Substitutions in a minibinder against a tail fiber protein

The target is a tail fiber protein, or possibly a single domain of one. Bacteriophages commonly use such fibers to attach to their host cells.

Target sequence: MAQHSSLTGSDLHEPKGASTASSGEVYVADGAGSGSWQNPLGTVSNLNSYDLNGLIDDVSTTGSSVYFRVARNSVLTNVFLVLSGALSGSDSELSLYRDGILLGQSISLPVAGSGDGVKLTKNLSPTYTFTEGQVLKIETNGASTNAVKAFLTCKFTAG

The starting design is a minibinder of 64 residues: SNRTFKPFKSERKARRAAAIIRREFGRRVRVKLIRAEDGTPTLEIRYPKKYAKRINDIINEVQQ

This is the structural model for those sequences.
């Protein structure tokens, strides 16, 4: 480490290794007294997660849906939801679309165990990349019978 | 009538489910094998809502 008094120009008062960092990197501690410059989107996940909230008004009506316009480049990783009541008849199914194109995973809304306040989770594997301005649509097939709302939380990771 | 998109892990299972649904329901339902964005084999099924439970049961049995 250079002595403070011998530092000149761009090295004076600069963080360790900053001259080698790429634009937009942050210094991340390694837990052993040092660290490295890293892209925050890949290593500090709690800082880059956000969610979009929406409502499907009636999961028993075929085509009932909600749209989310994605405001920044990000990856859809999970869909959480809460039902407003019990489903009956047949399970409903939610389809997902990116800019009108059907994605390869769906979300089951089972009659069994359904009820007001019941939580359901879909962890997407694989996840889906959205670019800024693309639209996520989530749509029920309406197979169940009771008029039940689905309150959605769609989790995104920026990048 | 209802319209559903059921993804499958394999095309063989999707075709088997489609064959069973066509045999049982004939012209009362419409079944089409499509591909989702990532190539996932998917059945697009159009049917009167009264058949929804039986169609779901067939698909679940095939996918087991």
């Amino acid at each position: 480490m250079a002595q403070h008094s011998s530092l000149t120009g761009s090295d004076l008062h600069e963080p360790k290794g900053a001259s080698t960092a790429s634009s937009g990197e942050v210094y991340v501690a390694d837990g052993a007294g040092s660290g490295s410059w890293q892209n925050p989107l890949g290593t500090v996940s709690n800082l880059n997660s956000y969610d979009l909230n929406g409502l499907i008004d009636d999961v028993s009506t075929t085509g009932s849906s909600v749209y989310f316009r994605v405001a920044r480049n990000s990856v859809l990783t999970n869909v959480f939801l809460v039902l407003s009541g019990a489903l009956s008849g047949s399970d409903s199914e939610l389809s997902l679309y990116r800019d009108g194109i059907l994605l390869g995973q769906s979300i089951s809304l089972p009659v069994a165990g359904s009820g007001d306040g019941v939580k359901l989770t879909k962890n997407l594997s694989p996840t889906y990349t959205f670019t800024e301005g693309q639209v996520l649509k989530i749509e029920t097939n309406g197979a169940s019978t009771n008029a039940v709302k689905a309150f959605l939380t769609c989790k995104f990771t920026a990048g | 009538s209802n319209r559903t998109f059921k993804p499958f892990k394999s095309e063989r299972k999707a075709r088997r489910a489609a064959a069973i649904i066509r045999r049982e329901f004939g012209r009362r339902v419409r079944v089409k094998l499509i591909r989702a964005e990532d190539g996932t084999p998917t059945l697009e099924i159009r049917y009167p809502k009264k058949y929804a439970k039986r169609i779901n049961d067939i698909i679940n049995e095939v996918q087991q």

The site on the target combines strands and loops. The strands supply Glu93, Ser95, Tyr97, Arg98 and Glu139. The loops supply Ser60 and Thr62, the stretch from Gly89 to Asp91, the stretch from Ile101 to Ser106, and the stretch from Asn141 to Thr145. The binder meets this surface with its first and second strands, a loop and its second helix.

Nothing here is measured: the structures are computed, and each change in binding reflects how a prediction model rates that variant's interface. Every mutant carries one substitution and is compared with the template, the best design up to that point, which at first is the starting design.

Lys49Val alters the binder's second helix, where the lysine hydrogen bonds to the backbone of target Ser60, Gly142 and Ser144 and rests against Ala143. The mutant is a far poorer predicted binder. Valine makes no lasting contact with the target. Lysine's long chain ends in an amino group that can serve several backbone oxygens at once, and a short hydrocarbon branch probably fails for want of both the reach and the donor.

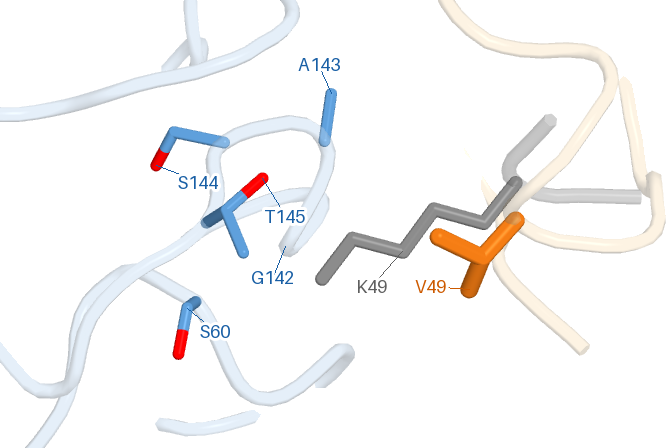
Lys49Val beside target Ser60 and Gly142 to Thr145, with the old side chain in gray, the new one in orange and the target's residues in blue. Only one of the repeated predictions is pictured each time, with dashes for its possible hydrogen bonds; the discussion ignores those that don't recur across predictions.

In the binder's second strand, Ala36Gly removes a methyl group that lies against target Leu102. Predicted binding becomes far poorer, and the model cannot place this mutant on the target with confidence. With no dependable structure to inspect, the reason is a guess: glycine gives up a small hydrophobic contact and may also loosen the strand.

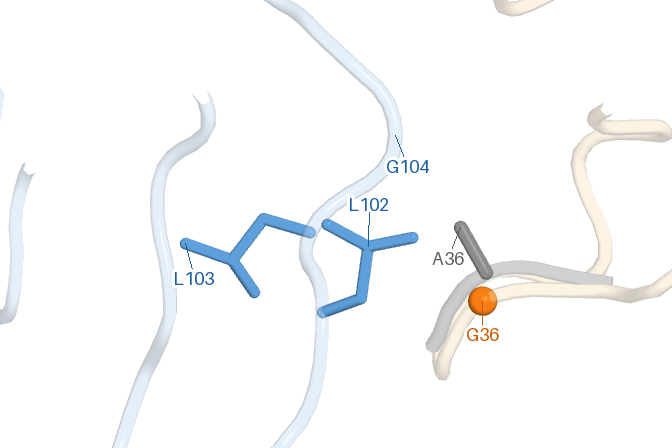
Ala36Gly with target Leu102, Leu103 and Gly104.

Tyr47Leu replaces an aromatic residue in the binder's third strand that only grazes target Asn141 and Ala143. This gives a poorer predicted binder. Leucine has no consistent contact with the target, although binder Lys53 now settles against target Ser90. Since the tyrosine touched so little, its ring may matter mainly as support for the binder residues around it.

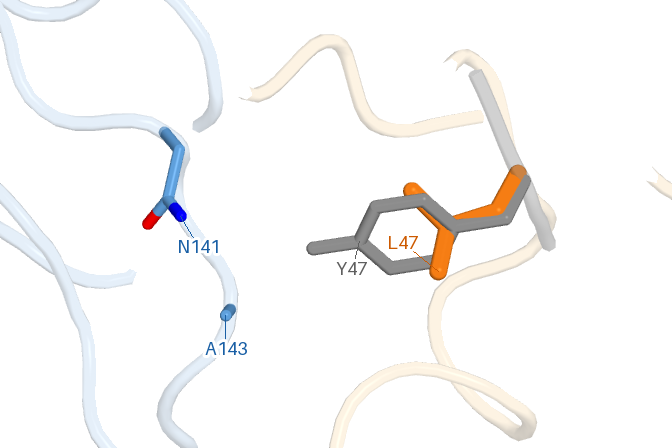
Tyr47Leu near target Asn141 and Ala143.

Ile34Glu puts an acid into the second strand, in place of an isoleucine that brushes target Leu102. The mutant is a poorer predicted binder than the template. Glutamate finds no stable partner on the target, and binder Pro7 loses its contact with target Ser106. A charge may be unwelcome beside the leucine, and glutamate also suits a strand less well than isoleucine does.

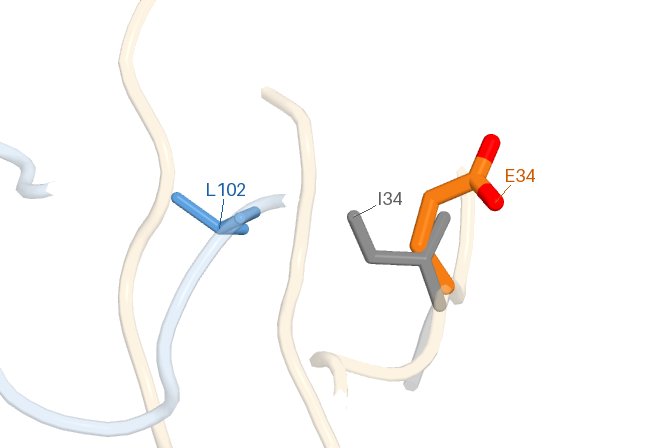
Ile34Glu and target Leu102.

Lys6Arg exchanges one basic residue for another in the first strand, where the lysine lies along target Glu93 and forms a salt bridge with it. The result is a better predicted binder, and it becomes the template. Arginine keeps both the packing and the salt bridge, so the contacts alone do not explain the gain. Its flat guanidinium group can meet both oxygens of a carboxylate, which may make for a better fitted pair.

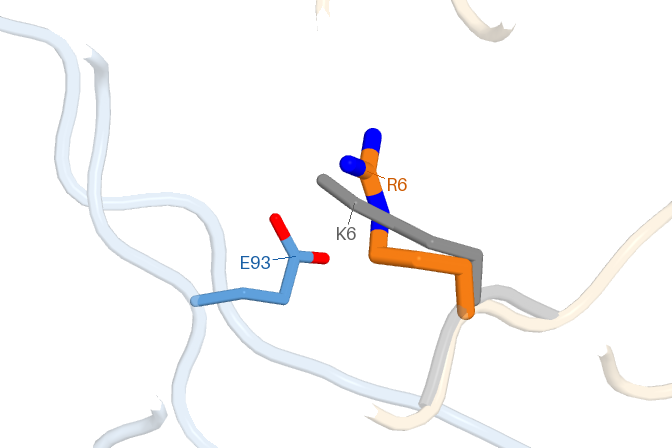
Lys6Arg opposite target Glu93.

Tyr47Phe, made on the Arg6 template, takes the hydroxyl off the ring that sits lightly against target Asn141 and Ala143. Predicted binding is better, so Phe47 is carried forward with Arg6. Phenylalanine itself only skims Ala143, but contacts shift elsewhere. Binder Pro7 gains a contact with target Gly104, binder Ala36 moves from target Leu103, its partner in the Arg6 template, to Leu102, and binder Asn2 trades its hydrogen bond to target Thr62 for packing. Taken with the leucine mutant, this suggests that the ring is useful and that losing the hydroxyl lets the binder seat itself a little differently.

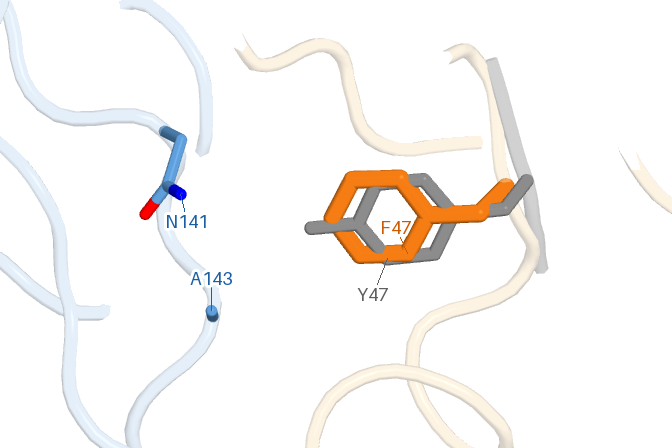
Tyr47Phe near target Asn141 and Ala143.

Arg3Gln removes a positive charge from the first strand, where the arginine has glancing contacts with target Thr62, Tyr97, Glu139 and Asn141. The mutant is about as good a predicted binder as the template, which stays in place. Glutamine still brushes Thr62 and Asn141 but no longer reaches the other residues. Being near Glu139 apparently does not give this arginine a useful ion pair.

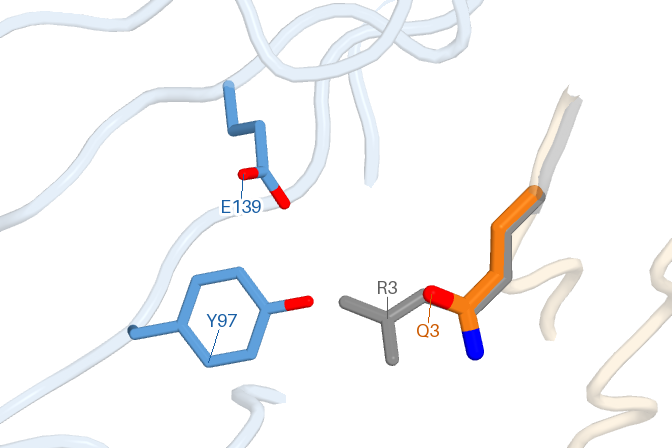
Arg3Gln with target Tyr97 and Glu139.

Lys53Arg changes a residue of the second helix that, in the current template, leans on target Ser90. Predicted binding is essentially unchanged, and the lysine is kept. Arginine makes only faint contact with Gly89 and Ser90. Unlike position 6, this position has no salt bridge to refine, which may be why the same exchange brings nothing here.

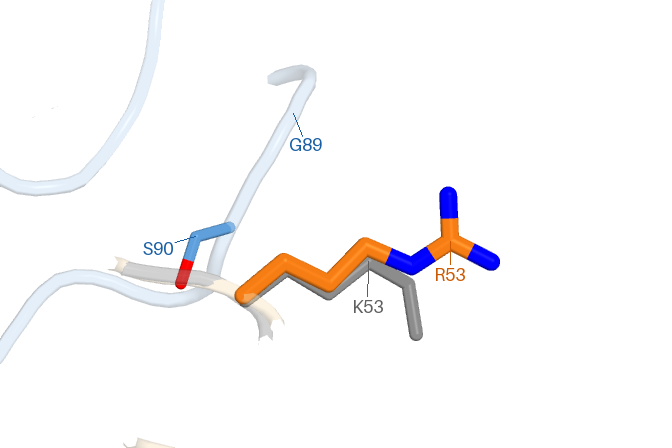
Lys53Arg beside target Gly89 and Ser90.

Phe5Glu swaps an aromatic ring for a carboxylate in the first strand, where the phenylalanine sits against target Leu102. This mutant is a far poorer predicted binder. The model finds no reliable arrangement for the complex, so new contacts cannot be read. The likely cost is a lost hydrophobic contact, made worse by a charge that prefers water to the surface of a leucine.

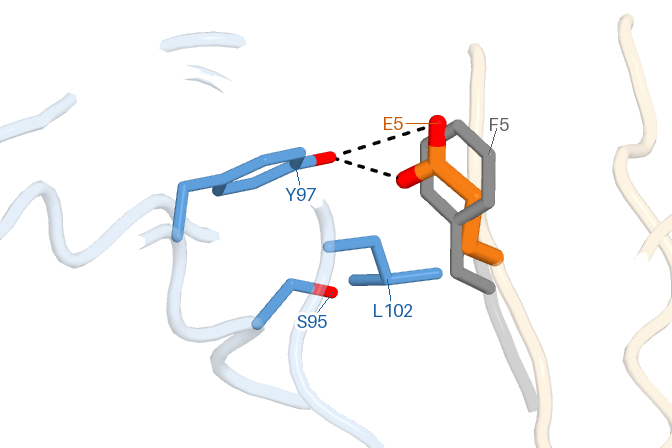
Phe5Glu with target Ser95, Tyr97 and Leu102.

Asn56Gln lengthens an amide side chain in the second helix by one methylene. The asparagine hydrogen bonds to target Ser90 and to the backbone of Asp91. A far poorer predicted binder results. Glutamine rests on Asp91 without making those hydrogen bonds, and binder Pro7 loses touch with target Gly104 and Gln105. Hydrogen bonds demand particular distances and angles, so the longer chain probably carries the amide past its partners and disturbs the seating of the binder.

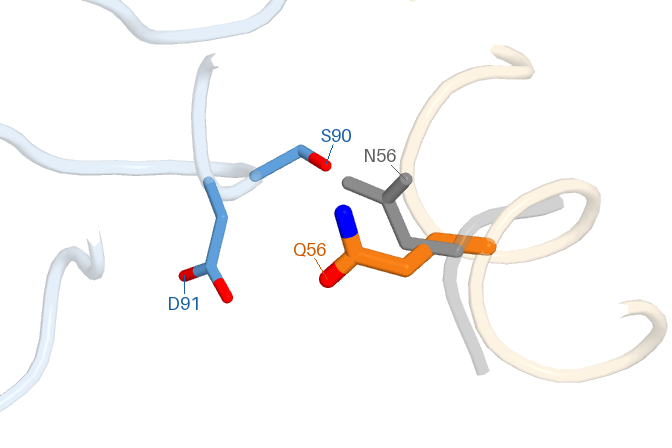
Asn56Gln beside target Ser90 and Asp91.

Ile34Val trims one carbon from the second-strand isoleucine at the edge of target Leu102. The mutant is neither a better nor a poorer predicted binder to any clear degree, and it is not adopted. Valine has no persistent target contact, and binder Pro7 slips off target Gly104. Both valine and glutamate give up the touch on Leu102, yet only glutamate carries a penalty. A branched, nonpolar residue that suits the strand thus seems to matter more than the contact itself.

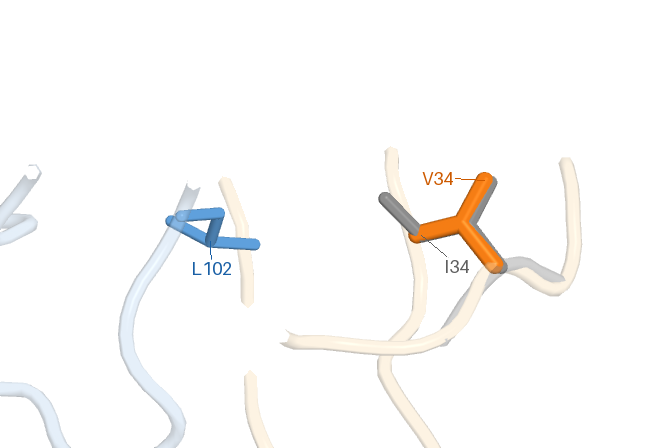
Ile34Val and target Leu102.

Arg6Val puts a short, uncharged side chain in place of the arginine that packs and pairs with target Glu93. Predicted binding is far poorer. Valine scarcely reaches the glutamate, and the salt bridge is gone. Although valine is well suited to strands, that apparently cannot make up for the missing length and charge.

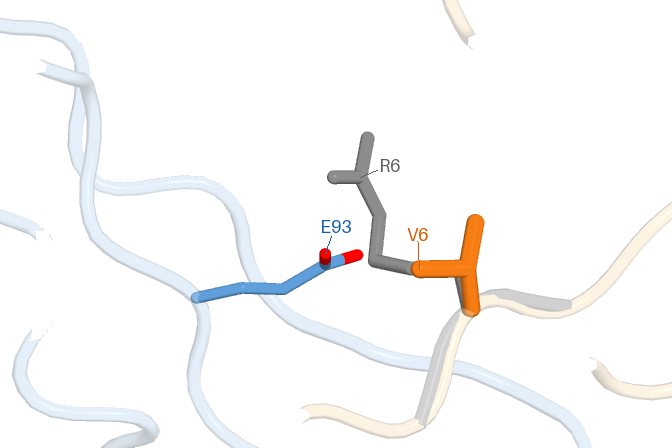
Arg6Val opposite target Glu93.

Ala36Ile enlarges the small second-strand residue that touches target Leu102. The change yields a far poorer predicted binder. Isoleucine still contacts Leu102, and there are even additions: a backbone hydrogen bond between binder Arg3 and target Thr62, and closer contact between binder Phe47 and target Ala143. However, binder Pro7 comes away from target Gly104, Gln105 and Ser106. The extra bulk probably acts as a wedge, tipping the binder off that loop. Contacts gained in one place need to be weighed against those lost in another.

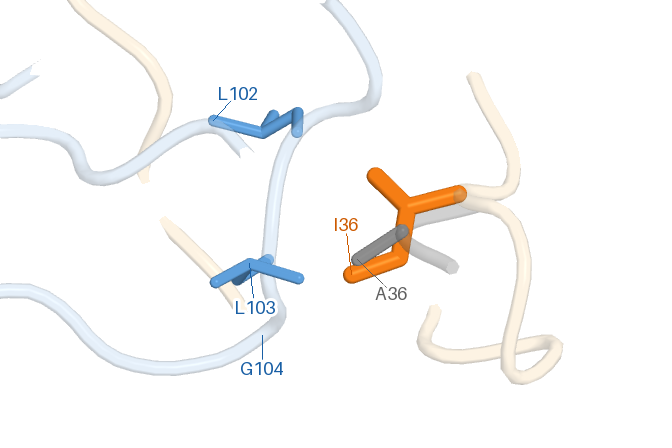
Ala36Ile with target Leu102, Leu103 and Gly104.

Arg6His offers target Glu93 an imidazole ring instead of the arginine that forms a salt bridge with it. Compared with the template, this is a far poorer predicted binder, and its position on the target is too uncertain to interpret. Histidine is shorter than lysine or arginine and is mostly uncharged at neutral pH. As with valine, the result points to a need for a long side chain with a full positive charge.

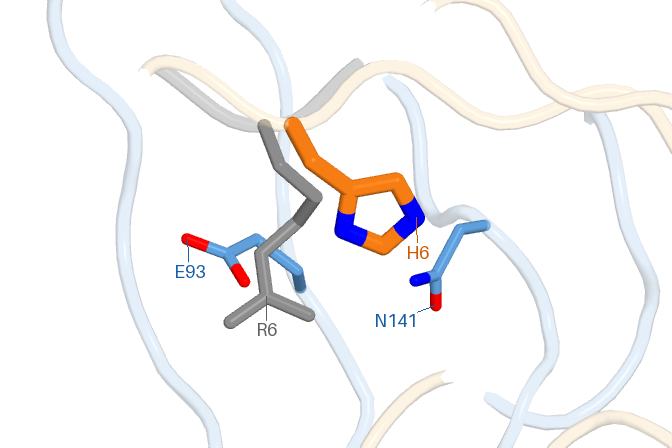
Arg6His with target Glu93 and Asn141.

Ala36Gly is now made on the template carrying Arg6 and Phe47, again deleting the methyl group that meets target Leu102. Here too the mutant is a far poorer predicted binder. This time the model does place it, with glycine only just in contact with Leu102. Since both glycine and isoleucine fare badly, the position seems to need a side chain of close to alanine's size, enough to fill the gap without forcing it open.

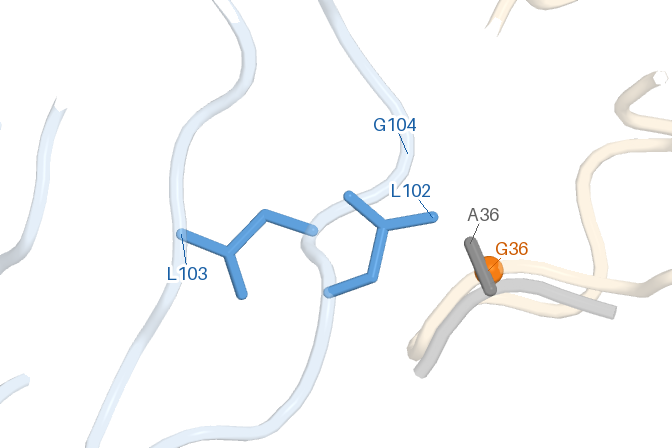
Ala36Gly on the later template, with target Leu102, Leu103 and Gly104.

Arg3Lys keeps the positive charge of the first-strand arginine that loosely borders target Thr62, Tyr97, Glu139 and Asn141. Predicted binding holds about level, and the template is retained. Lysine, like glutamine, has only light contact with Thr62 and Asn141. Charged and neutral replacements behave alike, so this side chain probably contributes little to the interface.

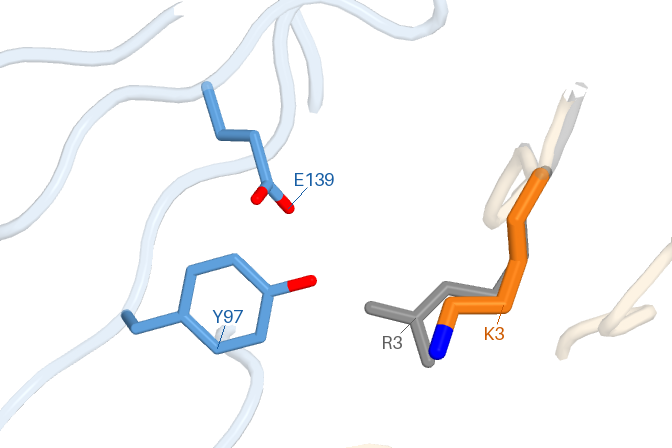
Arg3Lys with target Tyr97 and Glu139.

Glu37Asp shortens the acidic residue in the loop after the binder's second strand. The glutamate forms a salt bridge with target Arg98, lies against Ile101 and Leu103, and shares a backbone-to-backbone hydrogen bond with Leu102. The mutant is a comparable predicted binder and does not replace the template. Aspartate preserves the salt bridge, the backbone bond and the contact with Leu103. It loses Ile101, and binder Ala36 loses its packing against Leu102, at no evident cost. The loop may be adaptable enough to accept a shorter side chain.

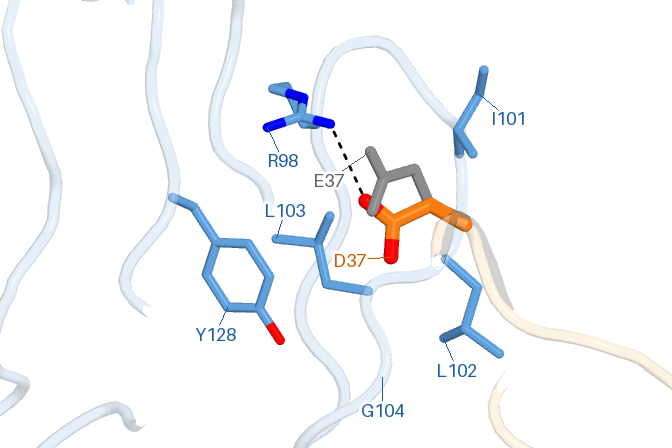
Glu37Asp among target Arg98, Ile101 to Gly104 and Tyr128.

Glu37Leu makes the same loop residue hydrophobic, removing the carboxylate that pairs with target Arg98 from a side chain that also touches Ile101 and Leu103. Predicted binding stays about the same, and Glu37 remains. Leucine has no salt bridge but keeps the contacts with Ile101 and Leu103 and the backbone bond to Leu102. All three residues at this position share that backbone bond and the contact with Leu103, so these may count for more than the charge. Leucine's nonpolar surface could also be offsetting the lost ion pair.

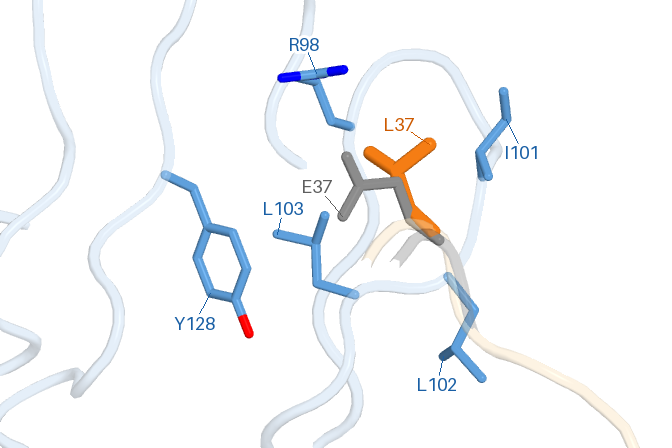
Glu37Leu among target Arg98, Ile101 to Leu103 and Tyr128.

The best design overall carries Lys6Arg and Tyr47Phe. It is a far better predicted binder than the starting design, and its interface is modelled with confidence.

Final sequence: SNRTFRPFKSERKARRAAAIIRREFGRRVRVKLIRAEDGTPTLEIRFPKKYAKRINDIINEVQQ

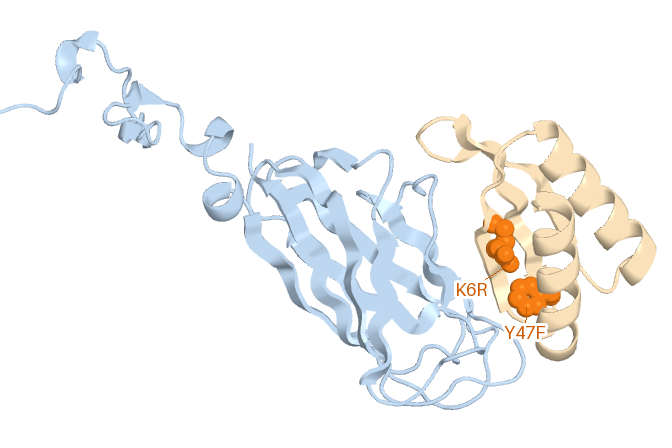
The whole final complex, with the target in pale blue, the binder in pale orange and the side chains that differ from the start as orange spheres.

For this target, the predictions favor a binder with a few closely fitted polar anchors. Binder position 6 needs a long, positively charged side chain for target Glu93, preferably arginine. Lysine at position 49 reaches the target backbone at Ser60, Gly142 and Ser144, and asparagine at position 56 has the length to bond with Ser90 and the Asp91 backbone. Around target Leu102, the predictions favor phenylalanine at binder position 5, alanine at 36 and a branched nonpolar residue at 34. Position 47 does best with an aromatic ring lacking a hydroxyl. Binder Asn2, Thr4, Pro7 and Ala52 also make contacts, but they are not varied, so their preferences remain unknown.

Positions 3, 37 and 53 accept the substitutions tried, and the salt bridge to target Arg98 appears replaceable. The changes to avoid, according to the predictions, are short or uncharged residues at 6 and 49, a longer amide at 56, acids at 5 and 34, leucine at 47, and either shrinking or enlarging Ala36.